# Side-chain edits in a nanobody against a PTS transporter subunit

The target is the PTS glucose/sucrose transporter subunit IIB from Streptomycetaceae.

Target sequence: MASKAEKIVAGLGGLDNIEEVEGCITRLRTEVVDPSLVDEAALKAAGAHGVVKMGTAIQVVIGTDADPIAAEIEDLM

Starting nanobody, numbered sequentially along the chain: QLQLVESGGGLVQAGGSMRLSCAASRNDDDWIVGWHRQAPGKQRELVAKIFGEIARYADSVKGRFTISRDNTKNTVYLQMNSLKVEDTAVYYCAAKSHVRGEHYWGQGTQVTVSS

Predicted structure:
């Protein structure tokens, strides 16, 4: 079974599509290479309450585990 | 509360292969599990890590070592091929969870590569 962080990485287009990730309270603030690879439905299925796309800047509202999830993704980068 | 037990180390000739195992006492799939090594007189270094299906490797072992996971056995493996004398070290398994705020180490297993 894939972890929440794993599912979020997949929804962001895979680890190679992620340039930056940061936790901010309930949000993941991310910068991606190709925003067309971002799958909002997959992110919502992973537990995101909302996804905001502004060009290559993608914010994923995931809840109070945002900081540790960001840390897990950063550890893999 | 998570216990890690390494096995599979020993003596091997250069160019040979060896597989290390790291058995965990719990069946959890949100851990970053890594292999680290410490050669005599050197600092401990990361060799490889795995989180779910995502694997990462130190440059010195890319193409020679493969990390994998068998969730049915709570075991992470390090397949080491094309071994070099420079790979001689004590190999430690580690598990880290940022979500849990927990970090555990195994006791280590000696790998000795002879020429």
């Amino acid at each position: 079974m894939a972890s929440k962080a794993e599912k979020i990485v997949a929804g962001l287009g895979g680890l190679d599509n992620i340039e930056e990730v940061e936790g901010c309270i309930t949000r993941l603030r991310t910068e991606v290479v190709d925003p067309s690879l971002v799958d909002e439905a997959a992110l919502k299925a992973a537990g995101a309450h909302g996804v905001v796309k502004m060009g290559t800047a993608i914010q994923v509202v995931i809840g109070t585990d945002a900081d540790p999830i960001a840390a897990e993704i950063e550890d893999l980068m | 509360q998570l216990q890690l037990v390494e096995s599979g180390g020993g003596l091997v000739q250069a160019g040979g292969s060896m597989r290390l195992s790291c058995a965990a006492s719990r069946n959890d799939d949100d851990w970053i599990v890594g292999w680290h090594r410490q050669a005599p007189g050197k600092q401990r270094e990361l060799v490889a890590k795995i989180f779910g299906e995502i694997a990462r490797y130190a440059d010195s072992v890319k193409g020679r070592f493969t990390i994998s996971r068998d969730n049915t056995k709570n075991t992470v493996y390090l397949q080491m091929n094309s071994l070099k004398v420079e790979d001689t070290a004590v190999y430690y398994c580690a598990a880290k969870s940022h979500v849990r705020g927990e970090h555990y180490w195994g006791q280590g297993t000696q790998v000795t590569v002879s020429s």

All structures and binding outcomes described here are computed predictions, not measurements.

## Design 1: Ser97→Arg

The Ser97→Arg edit in CDR3 is predicted to leave the nanobody less able to bind the target. It replaces a small polar side chain with a long, positively charged one. Neither the starting nanobody nor this variant can be placed reliably on the target, so contacts cannot explain the loss. The start remains the parent sequence, the best design so far and the basis for the next edit.

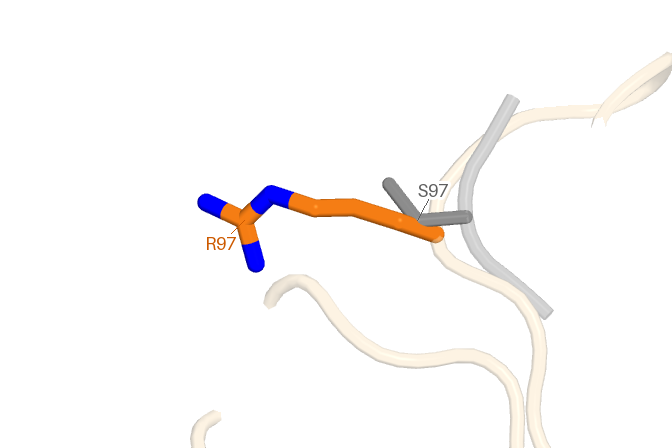
Ser97→Arg, with the old binder laid onto the new pose, the old side chain gray and the new one orange; target residues, blue in close-ups, are too distant to appear here. Throughout, dashed lines are the polar contacts of just the one model drawn; the text counts only contacts that most of the models share.

## Design 2: Lys49→Tyr

Modeling suggests that, upon Lys49→Tyr in CDR2, the binder loses affinity for the target. A flexible, positive side chain gives way to a neutral aromatic ring. The charge may matter, but the binding geometry is uncertain both before and after the edit. Lys49 stays.

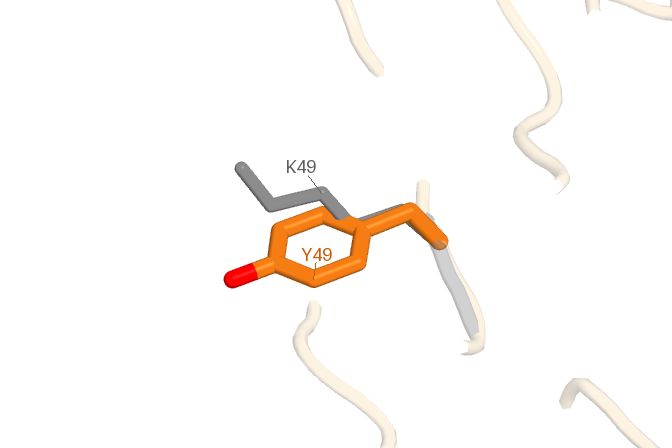
Lys49→Tyr, with the old binder laid onto the new pose and no target residue near enough to draw.

## Design 3: His98→Asn

Following His98→Asn in CDR3, predicted affinity decreases relative to the parent sequence. Asparagine can mimic some of histidine's hydrogen bonding but lacks its ring. Neither complex is modeled well enough to show which difference counts, and the edit is dropped.

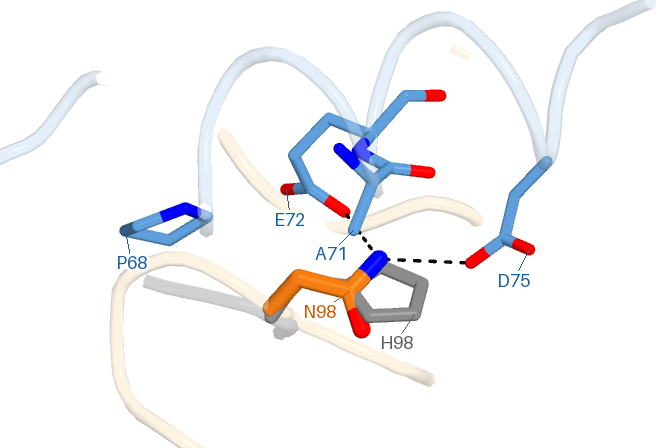
His98→Asn with target residues Pro68, Ala71, Glu72 and Asp75.

## Design 4: His98→Gly

Against the target, the His98→Gly variant is expected to perform worse than the parent sequence. Glycine removes the side chain and loosens the backbone, and the binder's placement remains unresolved. Together with the asparagine result, this suggests that histidine itself contributes something, and it is retained.

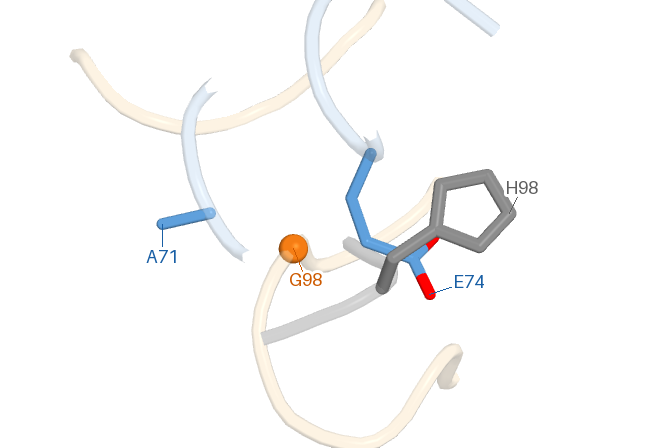
His98→Gly, with the old binder laid onto the new pose, beside target Ala71 and Glu74.

## Design 5: Phe51→Lys

The computed effect of Phe51→Lys on binding, judged against the parent sequence, is a reduction. This CDR2 position may prefer a hydrophobic group to a charged one, although there is no dependable structure to check that against. The edit is not kept.

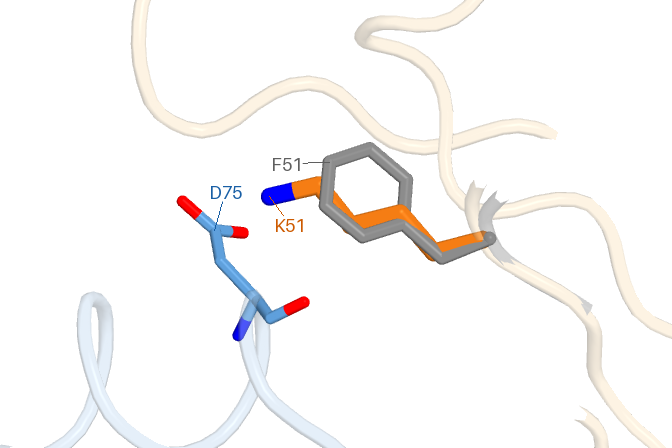
Phe51→Lys, with the old binder laid onto the new pose, beside target Asp75.

## Design 6: Phe51→Tyr

Phe51→Tyr is predicted to leave the binder about as able to bind the target as before. Tyrosine preserves the ring and adds a hydroxyl, a conservative change that still yields no clear binding mode. The parent sequence keeps Phe51.

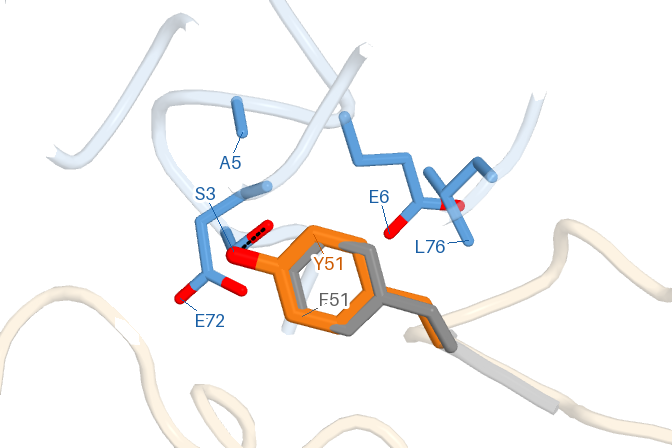
Phe51→Tyr with target Ser3, Ala5, Glu6, Glu72 and Leu76.

## Design 7: Glu53→Arg

Modeling suggests that the binder loses affinity upon Glu53→Arg. The edit reverses a charge in CDR2 and lengthens the side chain. With both complexes uncertain, the loss cannot be traced to a contact, and Glu53 stays.

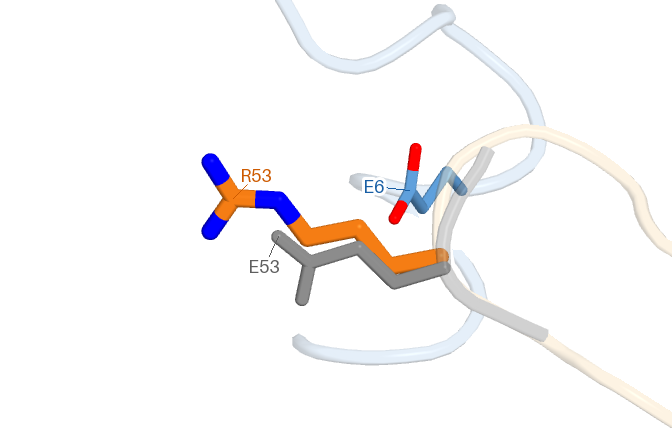
Glu53→Arg with target Glu6.

## Design 8: Ser97→His

With the parent sequence as reference, computed affinity decreases following Ser97→His. Again, neither version settles convincingly on the target. Histidine and arginine are both much larger than serine, so one possible reading is that this CDR3 position has little room. Serine is retained.

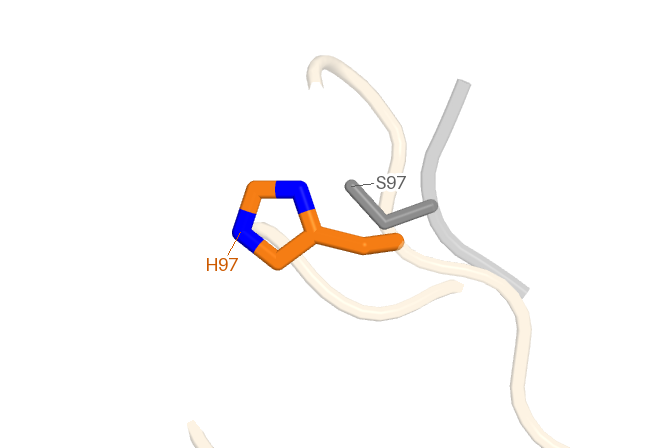
Ser97→His, with the old binder laid onto the new pose and no target residue within drawing distance.

## Design 9: Ile54→Tyr

The Ile54→Tyr variant is predicted to perform better against the target than the parent sequence. With isoleucine at this CDR2 position, the binder has no reliable placement. With tyrosine, a defined complex appears, in which the new side chain rests against Val9 and Leu15, both in helical parts of the target.

A broad aromatic ring plausibly covers these nonpolar side chains better than the shorter isoleucine can, shielding them from water. This design becomes the parent sequence, carrying Tyr54 forward.

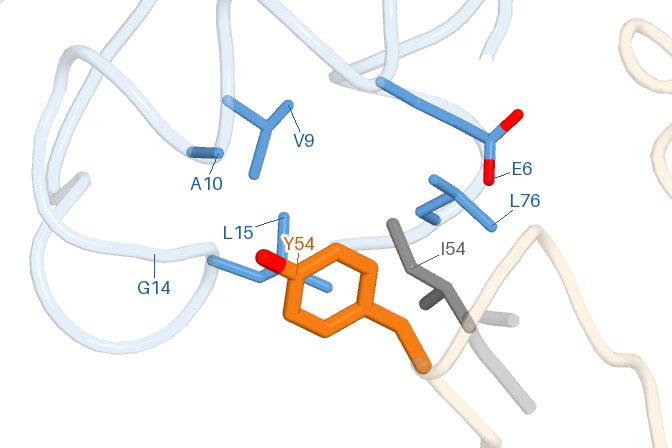
Ile54→Tyr with target Glu6, Val9, Ala10, Gly14, Leu15 and Leu76.

## Design 10: Asp29→Trp

The predicted effect of Asp29→Trp on binding, judged against the new parent sequence, is neutral. Asp29 in CDR1 lies against the target's Met1 and forms a hydrogen bond to its backbone. Tryptophan keeps the contact but loses the bond. Its larger nonpolar surface may compensate, or this contact at the end of the target chain may matter little. Asp29 stays.

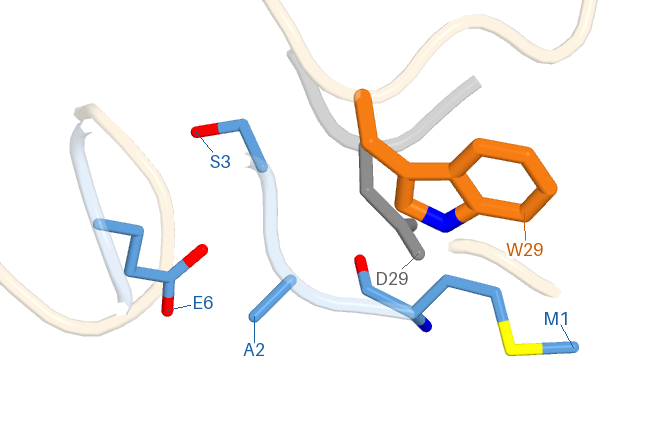
Asp29→Trp with target Met1, Ala2, Ser3 and Glu6.

## Design 11: Phe51→Leu

Phe51→Leu is predicted to leave the binder far better able to bind the target. Phenylalanine touches the target's helical residues Ala5, Glu6, Glu72 and Leu76, whereas leucine touches only Leu76. Elsewhere, binder Tyr54 gains contact with target Gly14 and Leu76, and binder Asp29 with target Ser3. Binder Arg56 loses a hydrogen bond to the backbone of target Leu76.

A residue that touches more neighbors does not necessarily fit better. The rigid ring may crowd this site, while leucine keeps a hydrophobic contact and perhaps lets neighboring residues settle. Leu51 joins Tyr54 in the parent sequence.

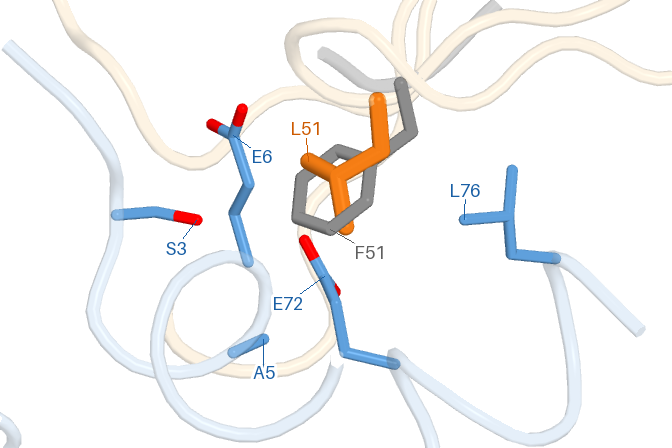
Phe51→Leu with target Ser3, Ala5, Glu6, Glu72 and Leu76.

## Design 12: Leu51→Ile

Modeling suggests that, upon Leu51→Ile, the binder loses a great deal of affinity. Leucine sits against target Leu76, but with isoleucine the whole complex becomes uncertain. The two are isomers of similar hydrophobicity, which points to shape as the likely cause: isoleucine branches next to the backbone, and leucine one carbon further out. Leu51 is kept.

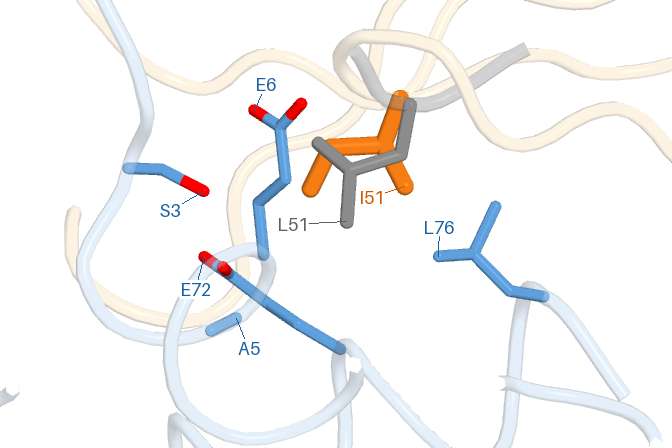
Leu51→Ile with target Ser3, Ala5, Glu6, Glu72 and Leu76.

## Design 13: Glu53→Ile

Predicted affinity is maintained following Glu53→Ile. Binder residue 53 hydrogen-bonds to target Glu6 through its own backbone, so the bond survives the change of side chain. That probably explains the tolerance, though the result with arginine in the starting sequence warns that not every replacement is harmless. The parent sequence keeps Glu53.

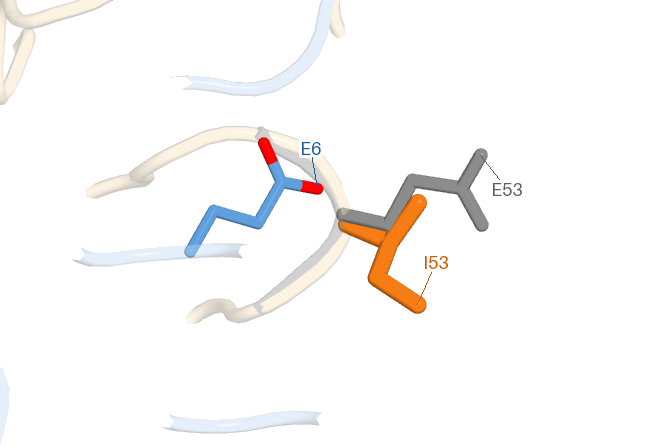
Glu53→Ile with target Glu6.

## Design 14: Trp31→Lys

The Trp31→Lys variant is expected to perform far worse than the parent sequence. Either side chain at this CDR1 position only grazes target Glu72, and lysine forms no salt bridge with it. The changes lie elsewhere. Binder Lys49 loses its salt bridge to target Asp75, while binder Tyr54 leaves target Leu76 and gains a hydrogen bond to the backbone of target Ala10.

An aromatic residue here may help hold the binding loops in place. Adding a positive charge near an acidic patch does not guarantee a useful pairing, and the edit is discarded.

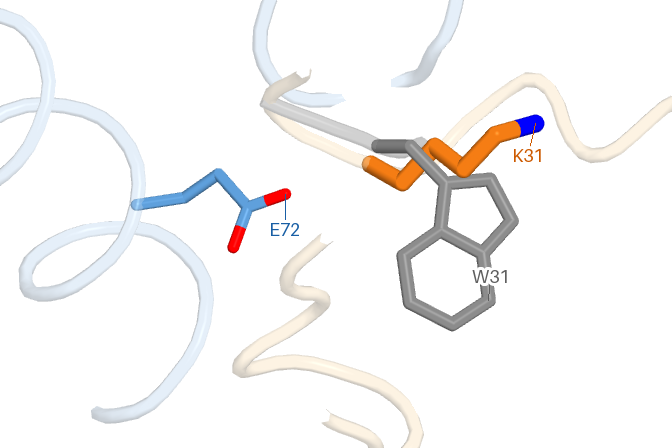
Trp31→Lys with target Glu72.

## Design 15: Ser97→Arg

The computed effect of Ser97→Arg, now in a parent sequence carrying Leu51 and Tyr54, is a large reduction in binding. Serine makes only marginal contact with target Glu72, and arginine leaves the binder without a trustworthy placement. Although the opposite charges look compatible, all the results at position 97 are consistent with a site too tight for a bulky residue. Ser97 stays.

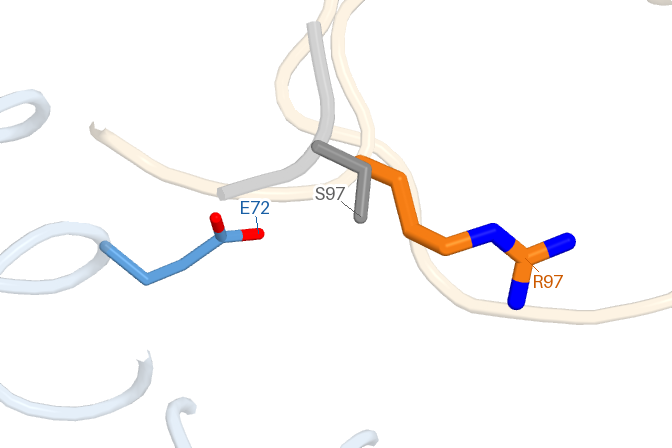
Ser97→Arg, with the variant laid onto the earlier design's pose, beside target Glu72.

## Design 16: Ile32→Val

Ile32→Val is predicted to leave the binder much less able to bind the target. Ile32 in CDR1 lies across target Glu72 and Asp75, about one helical turn apart. Valine, one carbon smaller, reaches only Glu72. In CDR3, the contact with target Pro68 also passes from Val99 to His98.

Charged residues have carbon atoms that offer a packing surface, and isoleucine's extra reach seems to fill the space against this helix and keep CDR3 aligned. Ile32 is retained.

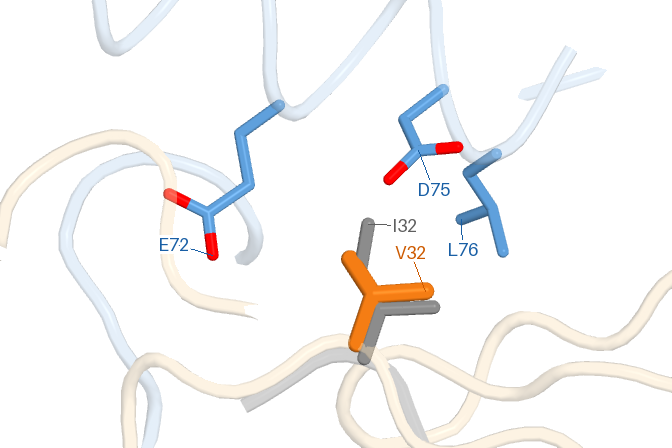
Ile32→Val with target Glu72, Asp75 and Leu76.

## Design 17: Lys49→Asp

Modeling suggests that the binder suffers a large loss of affinity upon Lys49→Asp. Lys49 forms a salt bridge with target Asp75, hydrogen-bonds to that residue's backbone and leans on target Leu76. With aspartate, no well-defined complex remains.

The short acidic side chain probably cannot span the gap and may be repelled by Asp75. The earlier predicted loss with tyrosine also fits a need for a long, positive side chain. Lys49 stays.

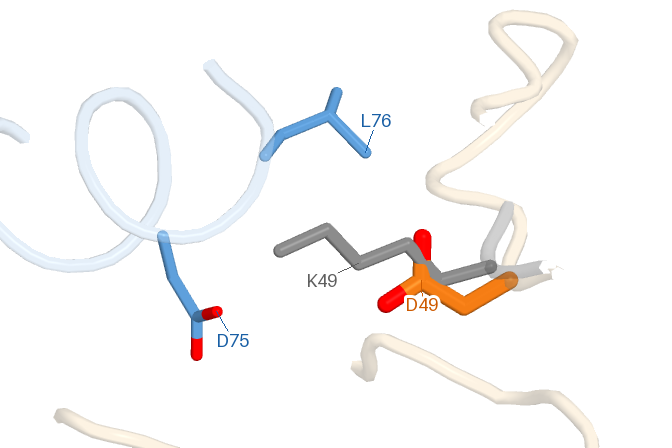
Lys49→Asp, with the variant laid onto the earlier design's pose, beside target Asp75 and Leu76.

## Design 18: Trp31→Tyr

Following Trp31→Tyr, predicted affinity increases over that of the parent sequence. Tryptophan brushes target Glu72, while tyrosine has no consistent contact with the target. Binder Val99 gains contact with target Ile69, and binder Asp29 gains a hydrogen bond to the backbone of target Met1 while losing touch with Ser3.

Direct contacts at position 31 do not explain the gain. Given the lysine result, a reasonable inference is that a ring supports the loops and that the smaller one lets them sit more favorably. Tyr31 is carried forward.

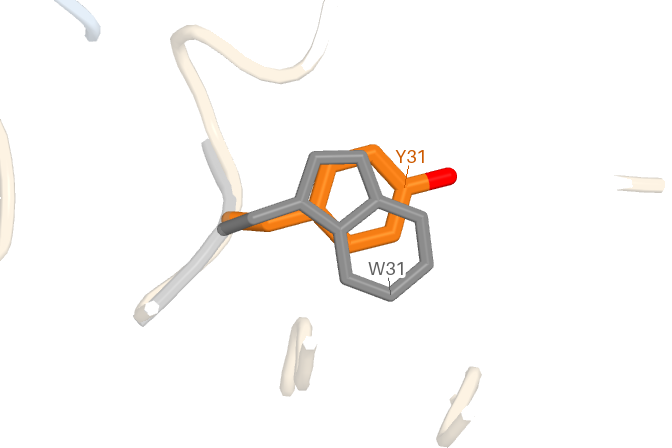
Trp31→Tyr, with no target residue close enough to draw.

## The resulting nanobody

The best design overall combines Trp31→Tyr, Phe51→Leu and Ile54→Tyr. It is predicted to bind far better than the start, and its interface is modeled with confidence.

Final sequence: QLQLVESGGGLVQAGGSMRLSCAASRNDDDYIVGWHRQAPGKQRELVAKILGEYARYADSVKGRFTISRDNTKNTVYLQMNSLKVEDTAVYYCAAKSHVRGEHYWGQGTQVTVSS

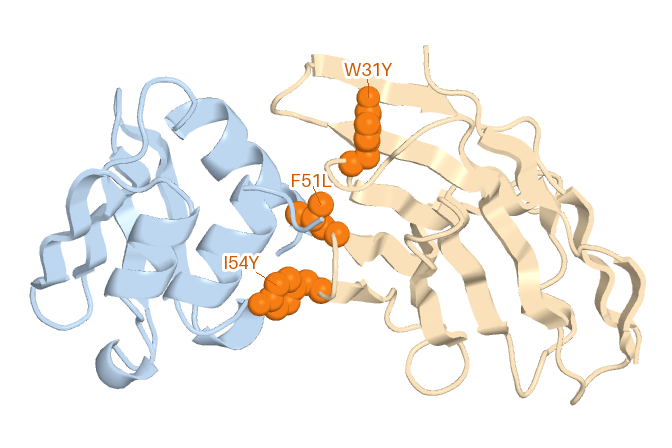
The whole final complex, with the target pale blue, the binder pale orange, and binder side chains Tyr31, Leu51 and Tyr54 as orange spheres.

## What this target wants from a binder

The predictions favor well-fitted hydrophobic contacts from CDR2. Tyrosine at binder position 54 covers target Glu6, Val9, Gly14 and Leu15. Leucine at 51 meets target Leu76 and is strongly preferred to phenylalanine or isoleucine.

Around the target's acidic helix, they favor Lys49 for its salt bridge to Asp75 and Ile32 for its reach across Glu72 and Asp75. Binder His98 lies against target Ala71, Glu72 and Asp75 and hydrogen-bonds to the latter two. In the modeled interface, binder Lys96 also pairs with target Asp75, binder Arg56 pairs with target Asp16, and binder Val99 covers target Pro68 and Ile69, though no edit tests these positions.

At the margins, the predictions favor tyrosine at binder position 31 and the small serine at 97, while tolerating tryptophan at 29 and isoleucine at 53. They argue against removing the positive charge at 49, shortening 32, taking the ring from 98 or enlarging 97. They also disfavor adding positive charge simply because the target is acidic: lysine at 31 or 51 and arginine at 53 or 97 each lower predicted binding.